Researcher: The target is a RelE/ParE family toxin from a type II toxin-antitoxin system in Synergistota: MVNQGHQSIPSWIVVFSDETVLQEFNSIPIDLQASLTHVIEMIQDLGLTAVGMPYVKHVEEELWELRARAKSGIARGLYVTRSGRRVFILRVIHKKTQKLRRSDIDIARERARRVPG

The starting binder is a nanobody: QVKLEESGGGLVQAGGSLRLSCAASGSLTKYRVVGWFRQAPGKEREFVADIIIEGDQTYYADSVKGRFTIYRDNYKNTVYLQMNSLKPEDTAVYYCNAFRKKTRLEYWGQGTQVTVSS

Predicted complex (target, then binder):
Amino acid sequence: MVNQGHQSIPSWIVVFSDETVLQEFNSIPIDLQASLTHVIEMIQDLGLTAVGMPYVKHVEEELWELRARAKSGIARGLYVTRSGRRVFILRVIHKKTQKLRRSDIDIARERARRVPG
Amino acid sequence: QVKLEESGGGLVQAGGSLRLSCAASGSLTKYRVVGWFRQAPGKEREFVADIIIEGDQTYYADSVKGRFTIYRDNYKNTVYLQMNSLKPEDTAVYYCNAFRKKTRLEYWGQGTQVTVSS
């Protein structure tokens, strides 16, 4: 049974907030880059509200994280949402076993101030 | 390098119309989405409308829905915002915004002023 196509669901736009964040993404292991890209594409195709745990988790205030898993561990993308169906990824981290550090959150919050909306 | 050039702003009486243009460098097919934001004095930049290049799906802020229409011209690599039934509250600097598909980076134009007199 197939419901209506993807065109009835608002397309979300997932963005790296600047070139620094893109370089953080390019620096994680290739399997994690692929896995995180898959999560990003799910959000764009299905919408942020349709993609939930284990792929997204609230961090604090407006800050959320995308999570992707592969053989190399866990990739985490700290993000905020902005008007116009936009997800700005503000920080990309390869986590092996540790929780988010306060410094990662602070970096993401600083970068959030520079994205519009 | 990516360049976005807005044009078409100006002064218009309430109830009037304007068409904004955003000319993108290179082919529009390099972008996932092109759209418009606006910023009034003392306010945050806010979403107006965008178009998903593949498939031409369009989205509008509630405040402009039914009055504004976004569309593209495949030959000119240009995205247009037709603004009808303009109100003084539409007064703002309008910015073109675009996202590259491959890098997922965003780009902004320099802005064009729209002023709607009562």
């Amino acid at each position: 049974m197939v419901n209506q196509g993807h065109q009835s669901i608002p397309s979300w736009i997932v963005v790296f907030s600047d070139e620094t964040v893109l370089q953080e993404f390019n620096s994680i292991p290739i399997d994690l880059q692929a896995s995180l890209t898959h999560v990003i594409e799910m959000i764009q195709d299905l919408g942020l509200t349709a993609v939930g745990m284990p792929y997204v988790k609230h961090v604090e205030e407006e800050l959320w994280e995308l999570r992707a898993r592969a053989k190399s561990g866990i990739a985490r993308g700290l993000y905020v949402t902005r008007s116009g169906r936009r997800v700005f990824i503000l920080r990309v981290i390869h986590k092996k076993t540790q929780k988010l550090r306060r410094s990662d959150i602070d970096i993401a919050r600083e970068r959030a101030r520079r994205v519009p909306g | 390098q990516v360049k976005l050039e807005e044009s078409g702003g100006g002064l218009v009486q309430a109830g009037g119309s304007l068409r904004l243009s955003c000319a993108a460098s290179g082919s529009l097919t390099k972008y996932r989405v092109v759209g418009w934001f606006r910023q009034a004095p003392g306010k945050e930049r806010e979403f107006v409308a965008d178009i998903i290049i593949e498939g031409d799906q369009t989205y509008y802020a509630d405040s402009v829905k039914g009055r504004f229409t976004i569309y593209r011209d495949n030959y000119k690599n240009t995205v247009y915002l037709q603004m009808n039934s303009l109100k003084p509250e539409d007064t703002a600097v309008y910015y073109c915004n675009a996202f590259r598909k491959k890098t997922r980076l965003e780009y902004w134009g320099q802005g064009t002023q729209v002023t709607v007199s009562s």

Where do they meet?

Modeller: The nanobody's CDR3 lies along the target strand from Ile13 to Phe16, while CDR2 and the framework meet the target's Ser83 to Arg86. Numbering is sequential along each chain, with no antibody scheme, and all mutations are in the nanobody. Every structure and binding effect here is predicted, not measured.

Researcher: Does lysine in place of Phe99, with serine in place of Thr103, undermine the starting design?

Modeller: Yes, predicted binding falls sharply. In CDR3, Phe99 rests against target Ile13, Val15 and Arg86, and Thr103 against target Leu22. The mutant has no reliably placed complex. A positive charge between hydrophobic side chains and an arginine is a plausible cause, but the two mutations can't be separated.

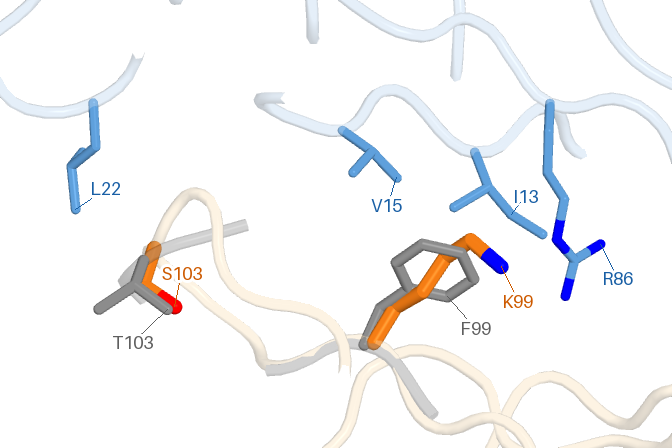
Lysine in place of Phe99 and serine in place of Thr103, overlaid on the earlier pose, with old side chains gray, new ones orange and target Ile13, Val15, Leu22 and Arg86 blue. The close-ups each come from a single predicted structure, whose polar contacts are dashed; the text goes by what most predictions agree on, which may be fewer bonds.

Researcher: What's the likely effect of phenylalanine in place of Tyr31 and leucine in place of Ile52?

Modeller: Likely no real change, so the start remains the running best. Neither ring at CDR1 position 31 keeps hold of the target. In CDR2, Ile52 only grazes target Ser11 and Arg85, and leucine grazes just the serine.

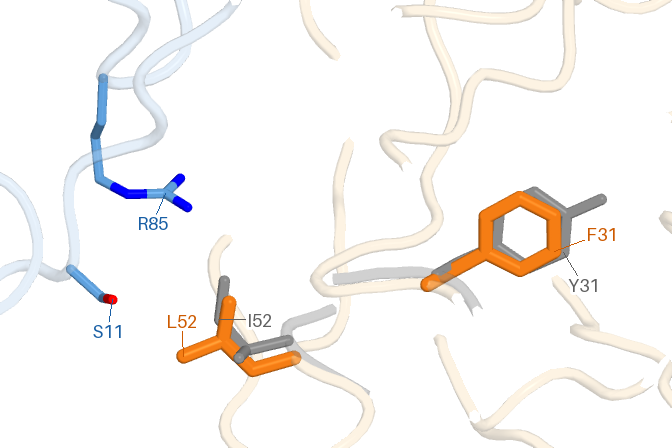
Leucine in place of Ile52 and phenylalanine in place of Tyr31, with target Ser11 and Arg85.

Researcher: Is tryptophan in place of Asp50 likely to gain or lose affinity?

Modeller: Likely to lose it. This CDR2 aspartate forms salt bridges with target Arg85 and Arg86. Tryptophan instead lies against target Ser11 and Ile13 and hydrogen-bonds to the Gly84 backbone, while the nanobody's Tyr59 and Asn97 lose their hydrogen bonds. The new packing apparently can't replace that polar network.

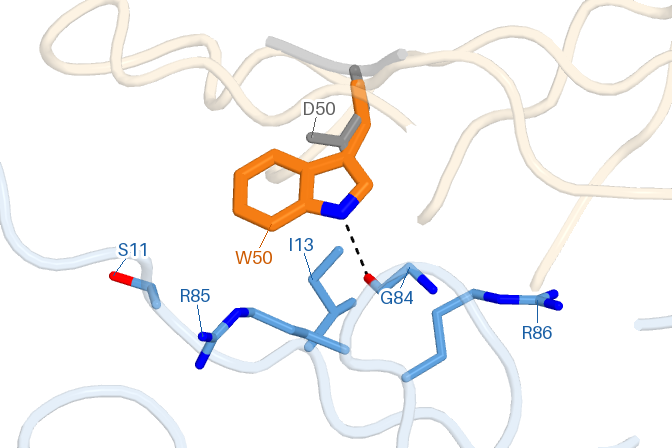
Tryptophan in place of Asp50, with target Ser11, Ile13, Gly84, Arg85 and Arg86.

Researcher: Threonine in place of Arg104: good idea or bad idea for binding?

Modeller: Bad idea; predicted binding drops. Arg104 in CDR3 pairs backbone to backbone with target Phe16, contacts Phe16 and Ile40, and hydrogen-bonds to Gln44. The shorter threonine keeps only the Phe16 packing, although the nanobody's Arg32 picks up a bond to target Gln44.

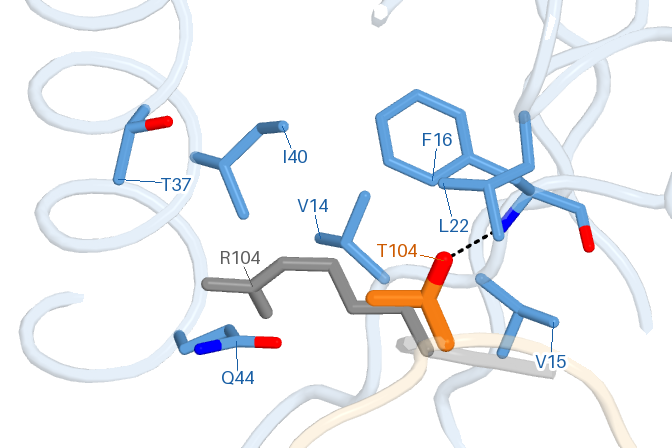
Threonine in place of Arg104, with target Phe16, Ile40 and Gln44.

Researcher: Does isoleucine in place of Val33 undermine the running best?

Modeller: Yes, the predicted loss is large. Both CDR1 side chains sit against target Ile13, and the nanobody's Tyr59 loses its packing against target Ser11. Space may be tight, but the contacts don't explain so big an effect.

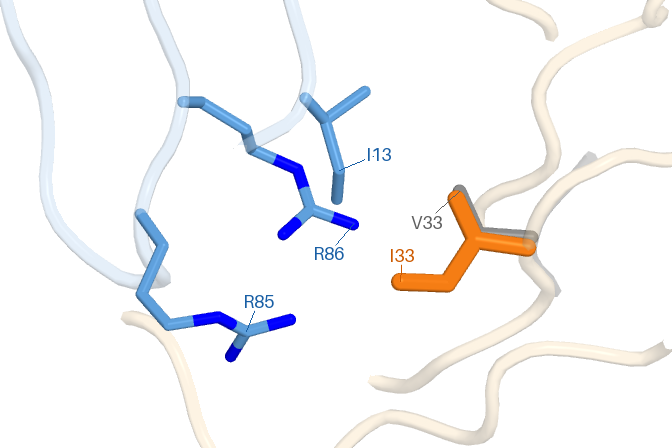
Isoleucine in place of Val33, with target Ile13, Arg85 and Arg86.

Researcher: What's the likely effect of tyrosine in place of Arg32 and arginine in place of Tyr59?

Modeller: Likely a loss in binding. In CDR1, Tyr32 keeps arginine's contact with target Gln44, adds a hydrogen bond to it and reaches Ile13. In CDR2, Tyr59 covers target Pro10, Ser11 and Arg85 and bonds to the Ser11 backbone. Arg59 shifts to target Ile13 and the Gly84 backbone, close to Arg86. Repulsion there may contribute, though neither mutation is isolated.

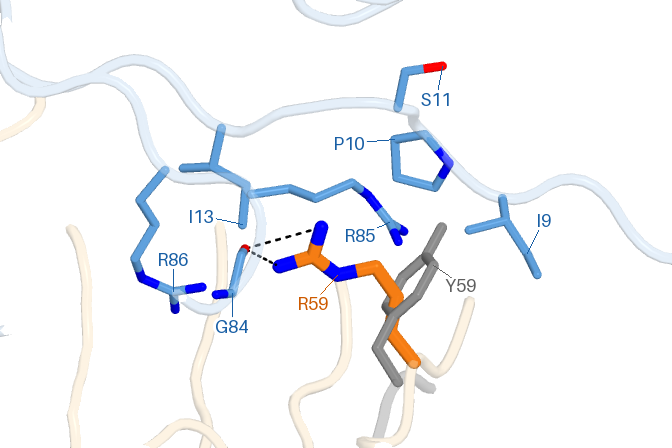
Arginine in place of Tyr59, with target Pro10, Ser11, Ile13, Gly84, Arg85 and Arg86.

Researcher: Assess whether phenylalanine in place of Arg32, with arginine in place of Gln57, is likely to gain or lose affinity.

Modeller: Likely to gain affinity, and this mutant becomes the running best. Position 32 trades target Gln44 for hydrophobic contact with Ile13. In CDR2, Gln57 has no lasting contact, whereas Arg57 hydrogen-bonds to target Ser11. The nanobody's Arg104 also gains a bond to the target's Val14 backbone while leaving Ile40. Either mutation, or both, could be responsible.

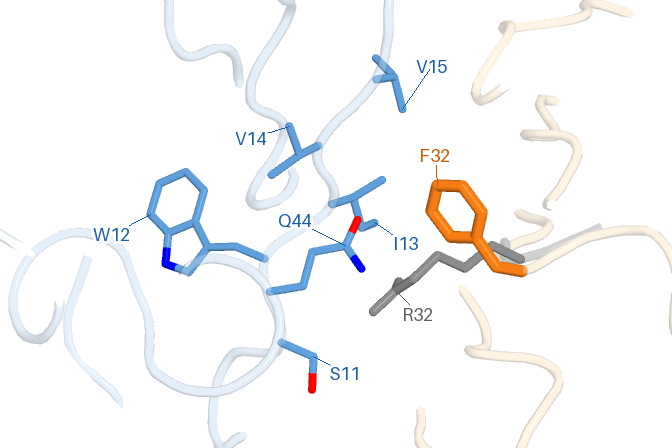
Phenylalanine in place of Arg32, with target Ser11, Ile13, Val14 and Gln44.

Researcher: Leucine in place of both Ile52 and Arg104: good idea or bad?

Modeller: Bad; expected binding drops steeply. In the running best, Ile52 touches target Ile13, and Arg104 bonds to target Val14, Phe16 and Gln44. The mutant's placement is too uncertain to say what either leucine does.

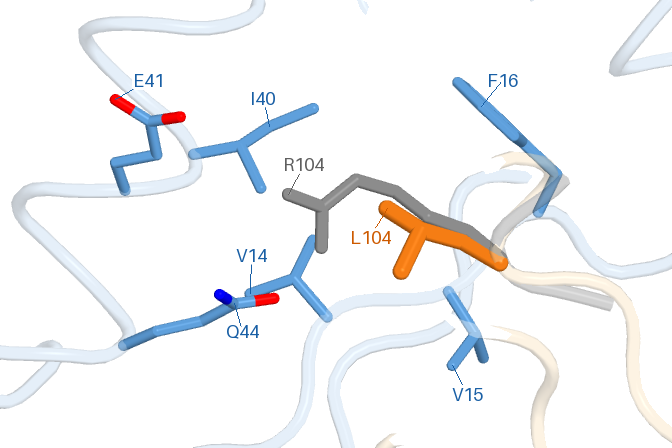
Leucine in place of Arg104, with target Val14, Phe16 and Gln44.

Researcher: Does aspartate in place of Asn97, with lysine in place of Arg104, undermine the running best?

Modeller: Yes, severely, in the prediction. At the base of CDR3, Asp97 turns a hydrogen bond with target Arg86 into a salt bridge. Lys104 still touches target Phe16 but loses all of arginine's hydrogen bonds. Charge alone may not substitute for arginine, although the aspartate could also be costly.

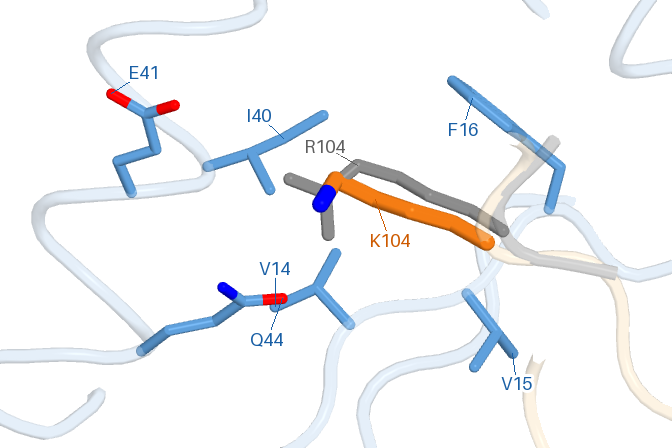
Lysine in place of Arg104, with target Val14, Phe16 and Gln44.

Researcher: What's the likely effect of leucine in place of Arg104 alone?

Modeller: Likely a large loss in binding. Leucine keeps the backbone pairing with target Phe16 and touches Val15, but its side chain can't hydrogen-bond to Val14 or Gln44. Those bonds may matter here, and the loss needs no change at nanobody position 52.

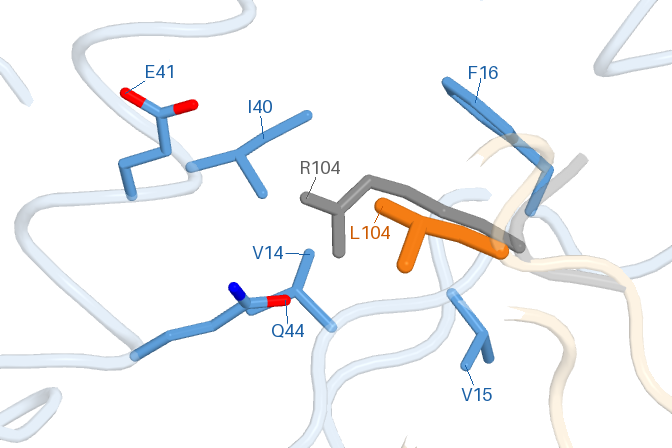
Leucine in place of Arg104, with target Val14, Val15, Phe16 and Gln44.

Researcher: On this running best, is isoleucine in place of Val33 likely to gain or lose affinity?

Modeller: Likely to lose it again. Both residues meet target Ile13 and no other contact changes, so crowding by the extra carbon is only a guess.

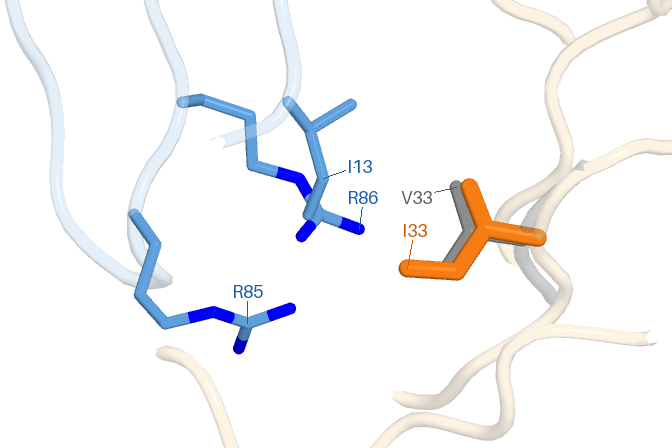
Isoleucine in place of Val33, with target Ile13, Arg85 and Arg86.

Researcher: Valine in place of Phe99: good idea or bad?

Modeller: Good idea; predicted affinity rises, making this the running best. Valine keeps target Ile13 and Val15 and gives up Arg86 and Phe88. Meanwhile the nanobody's Ile52, Arg104 and Glu106 gain packing against target Ser11, Ile40 and Val15, respectively. A smaller, still hydrophobic side chain may let the surrounding surfaces settle closer.

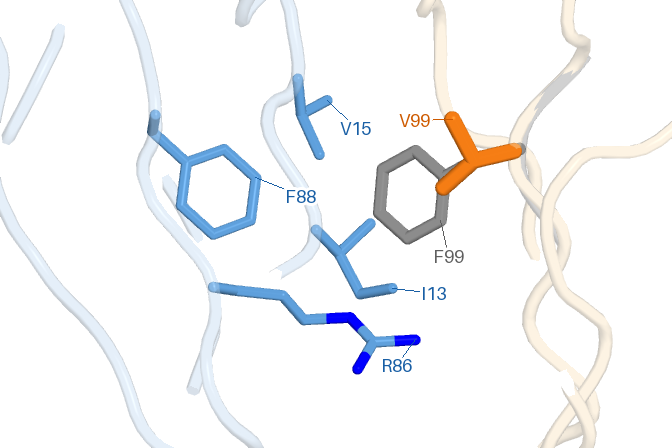
Valine in place of Phe99, with target Ile13, Val15, Arg86 and Phe88.

Researcher: Does aspartate in place of Leu105 undermine what the running best does well?

Modeller: Yes, modelled binding is far weaker. This CDR3 leucine nestles among target Phe16, Asp18, Glu19 and Leu22, whereas aspartate merely brushes Phe16. Hydrogen bonds from the nanobody's Arg57 to target Ser11 and from its Arg104 to target Val14 also go. Lost packing and repulsion from the acidic neighbours probably both count.

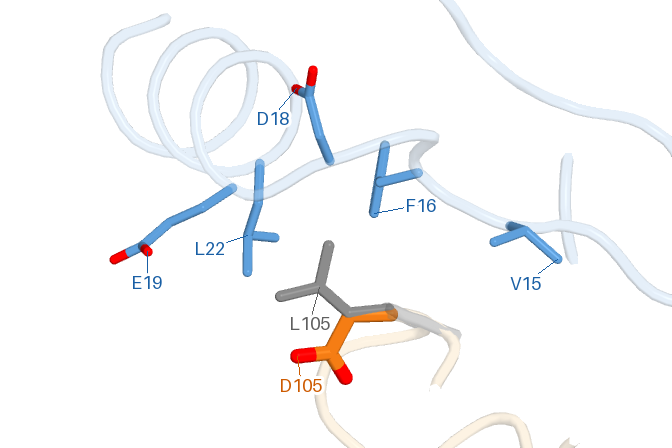
Aspartate in place of Leu105, with target Phe16, Asp18, Glu19 and Leu22.

Researcher: What's the likely effect of leucine in place of Ile52 by itself?

Modeller: Likely no real change, and it isn't carried forward. Ile52 now rests against target Ser11 and Ile13, while leucine only skims Ile13 and Arg85. That packing seems to contribute little.

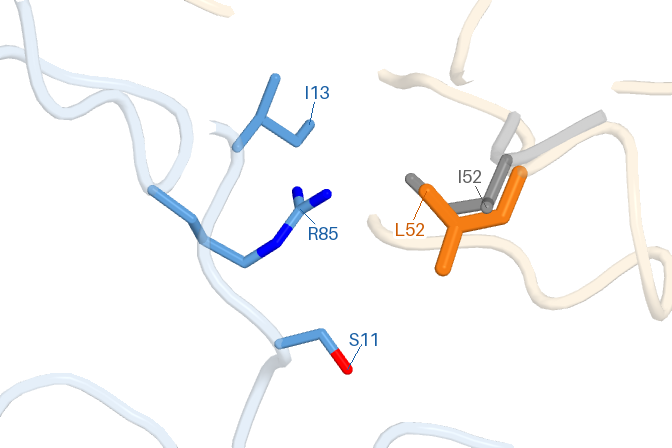
Leucine in place of Ile52, with target Ser11, Ile13 and Arg85.

Researcher: Is threonine in place of Val33, with isoleucine in place of Leu105, likely to gain or lose affinity?

Modeller: Likely neither, so the running best stands. Threonine, about valine's size, stays against target Ile13. Ile105 retains only target Leu22, and some CDR2 contacts go. New framework contacts may compensate: the nanobody's Phe37, Arg45 and Phe47 engage target Pro116, Gly117 and Arg86, respectively.

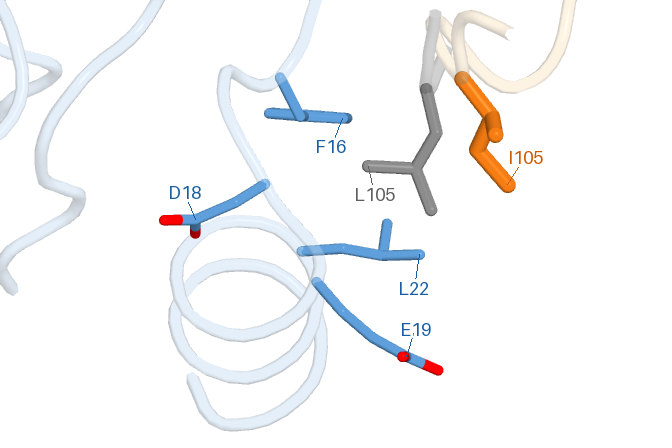
Isoleucine in place of Leu105, with target Phe16, Asp18, Glu19 and Leu22.

Researcher: Valine in place of both Tyr59 and Leu105: good idea or bad?

Modeller: Bad; computed binding drops. Val59 keeps target Pro10 and Arg85 but loses tyrosine's packing and hydrogen bonds with Ser11. Val105 keeps target Glu19 and Leu22 but loses Phe16 and Asp18. Either shortening could be the cause, despite a new bond from the nanobody's Tyr107 to target Glu19.

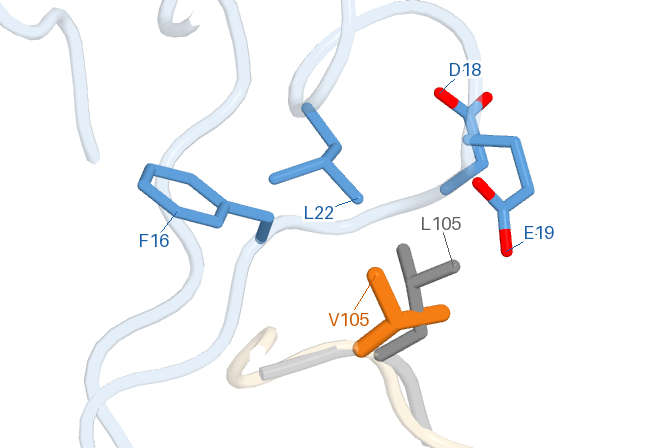
Valine in place of Leu105, with target Phe16, Asp18, Glu19 and Leu22.

Researcher: Does leucine in place of Arg57, with isoleucine in place of Arg104, undermine the running best?

Modeller: No, it is predicted to keep pace, without replacing it. Arg57 by now bonds to target Ser11 and the His6 and Ile9 backbones, while leucine hardly reaches Ser11. Ile104 loses the bonds to target Val14 and Gln44, but keeps the backbone pairing and lies along Val14, Val15 and Phe16. Its branched, hydrophobic shape may suit that strand, though the contacts don't fully explain why affinity should hold.

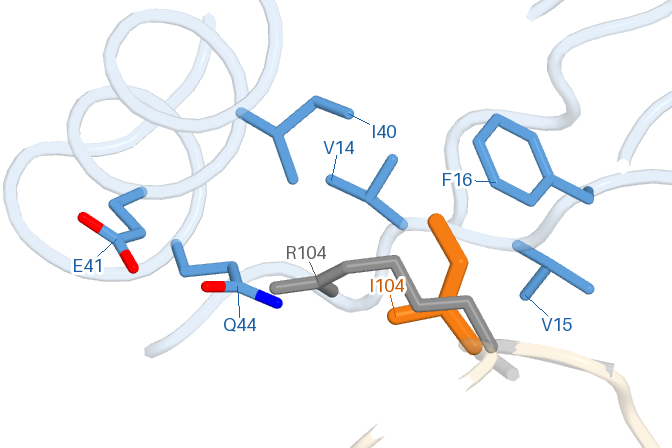
Isoleucine in place of Arg104, with target Val14, Val15, Phe16 and Gln44.

Researcher: Which design is best overall?

Modeller: The one with phenylalanine in place of Arg32, arginine in place of Gln57 and valine in place of Phe99. It is predicted to bind far better than the start, with a confidently modelled interface in which Phe32 now rests against target Gln44.

Its sequence is: QVKLEESGGGLVQAGGSLRLSCAASGSLTKYFVVGWFRQAPGKEREFVADIIIEGDRTYYADSVKGRFTIYRDNYKNTVYLQMNSLKPEDTAVYYCNAVRKKTRLEYWGQGTQVTVSS

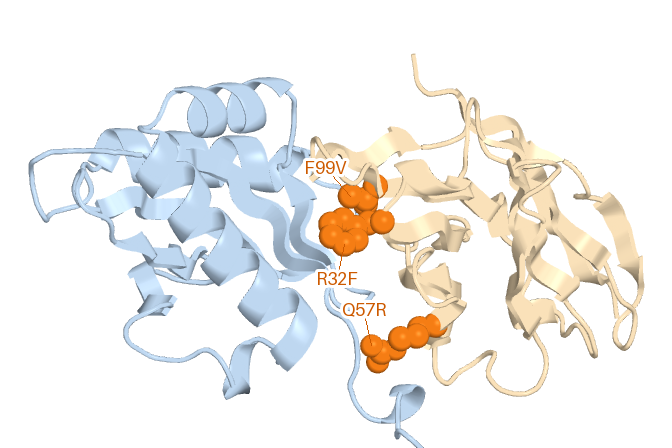
The whole final complex, with the target pale blue, the nanobody pale orange and side chains that differ from the start as orange spheres.

Researcher: What does this target want from a binder?

Modeller: The predictions favor compact side chains against target Ile13 and Val15: valine at nanobody position 99, and valine rather than isoleucine at 33. They favor backbone pairing with target Phe16 from position 104, with arginine adding hydrogen bonds. Threonine and leucine fall short there, as does the lysine-containing pair, while isoleucine holds up in the one pairing tried. Position 105 suits a hydrophobic residue such as leucine against target Leu22.

In CDR2, they favor Asp50 facing target Arg85 and Arg86 and, on paired evidence only, Tyr59 beside target Ser11. The nanobody's Phe32 and Arg57 are favored together, and position 52 accepts isoleucine or leucine. They argue against trading the acid at 50 for bulk or putting an acid at 105, and more tentatively against positive charge at 59 or 99, near target Arg86.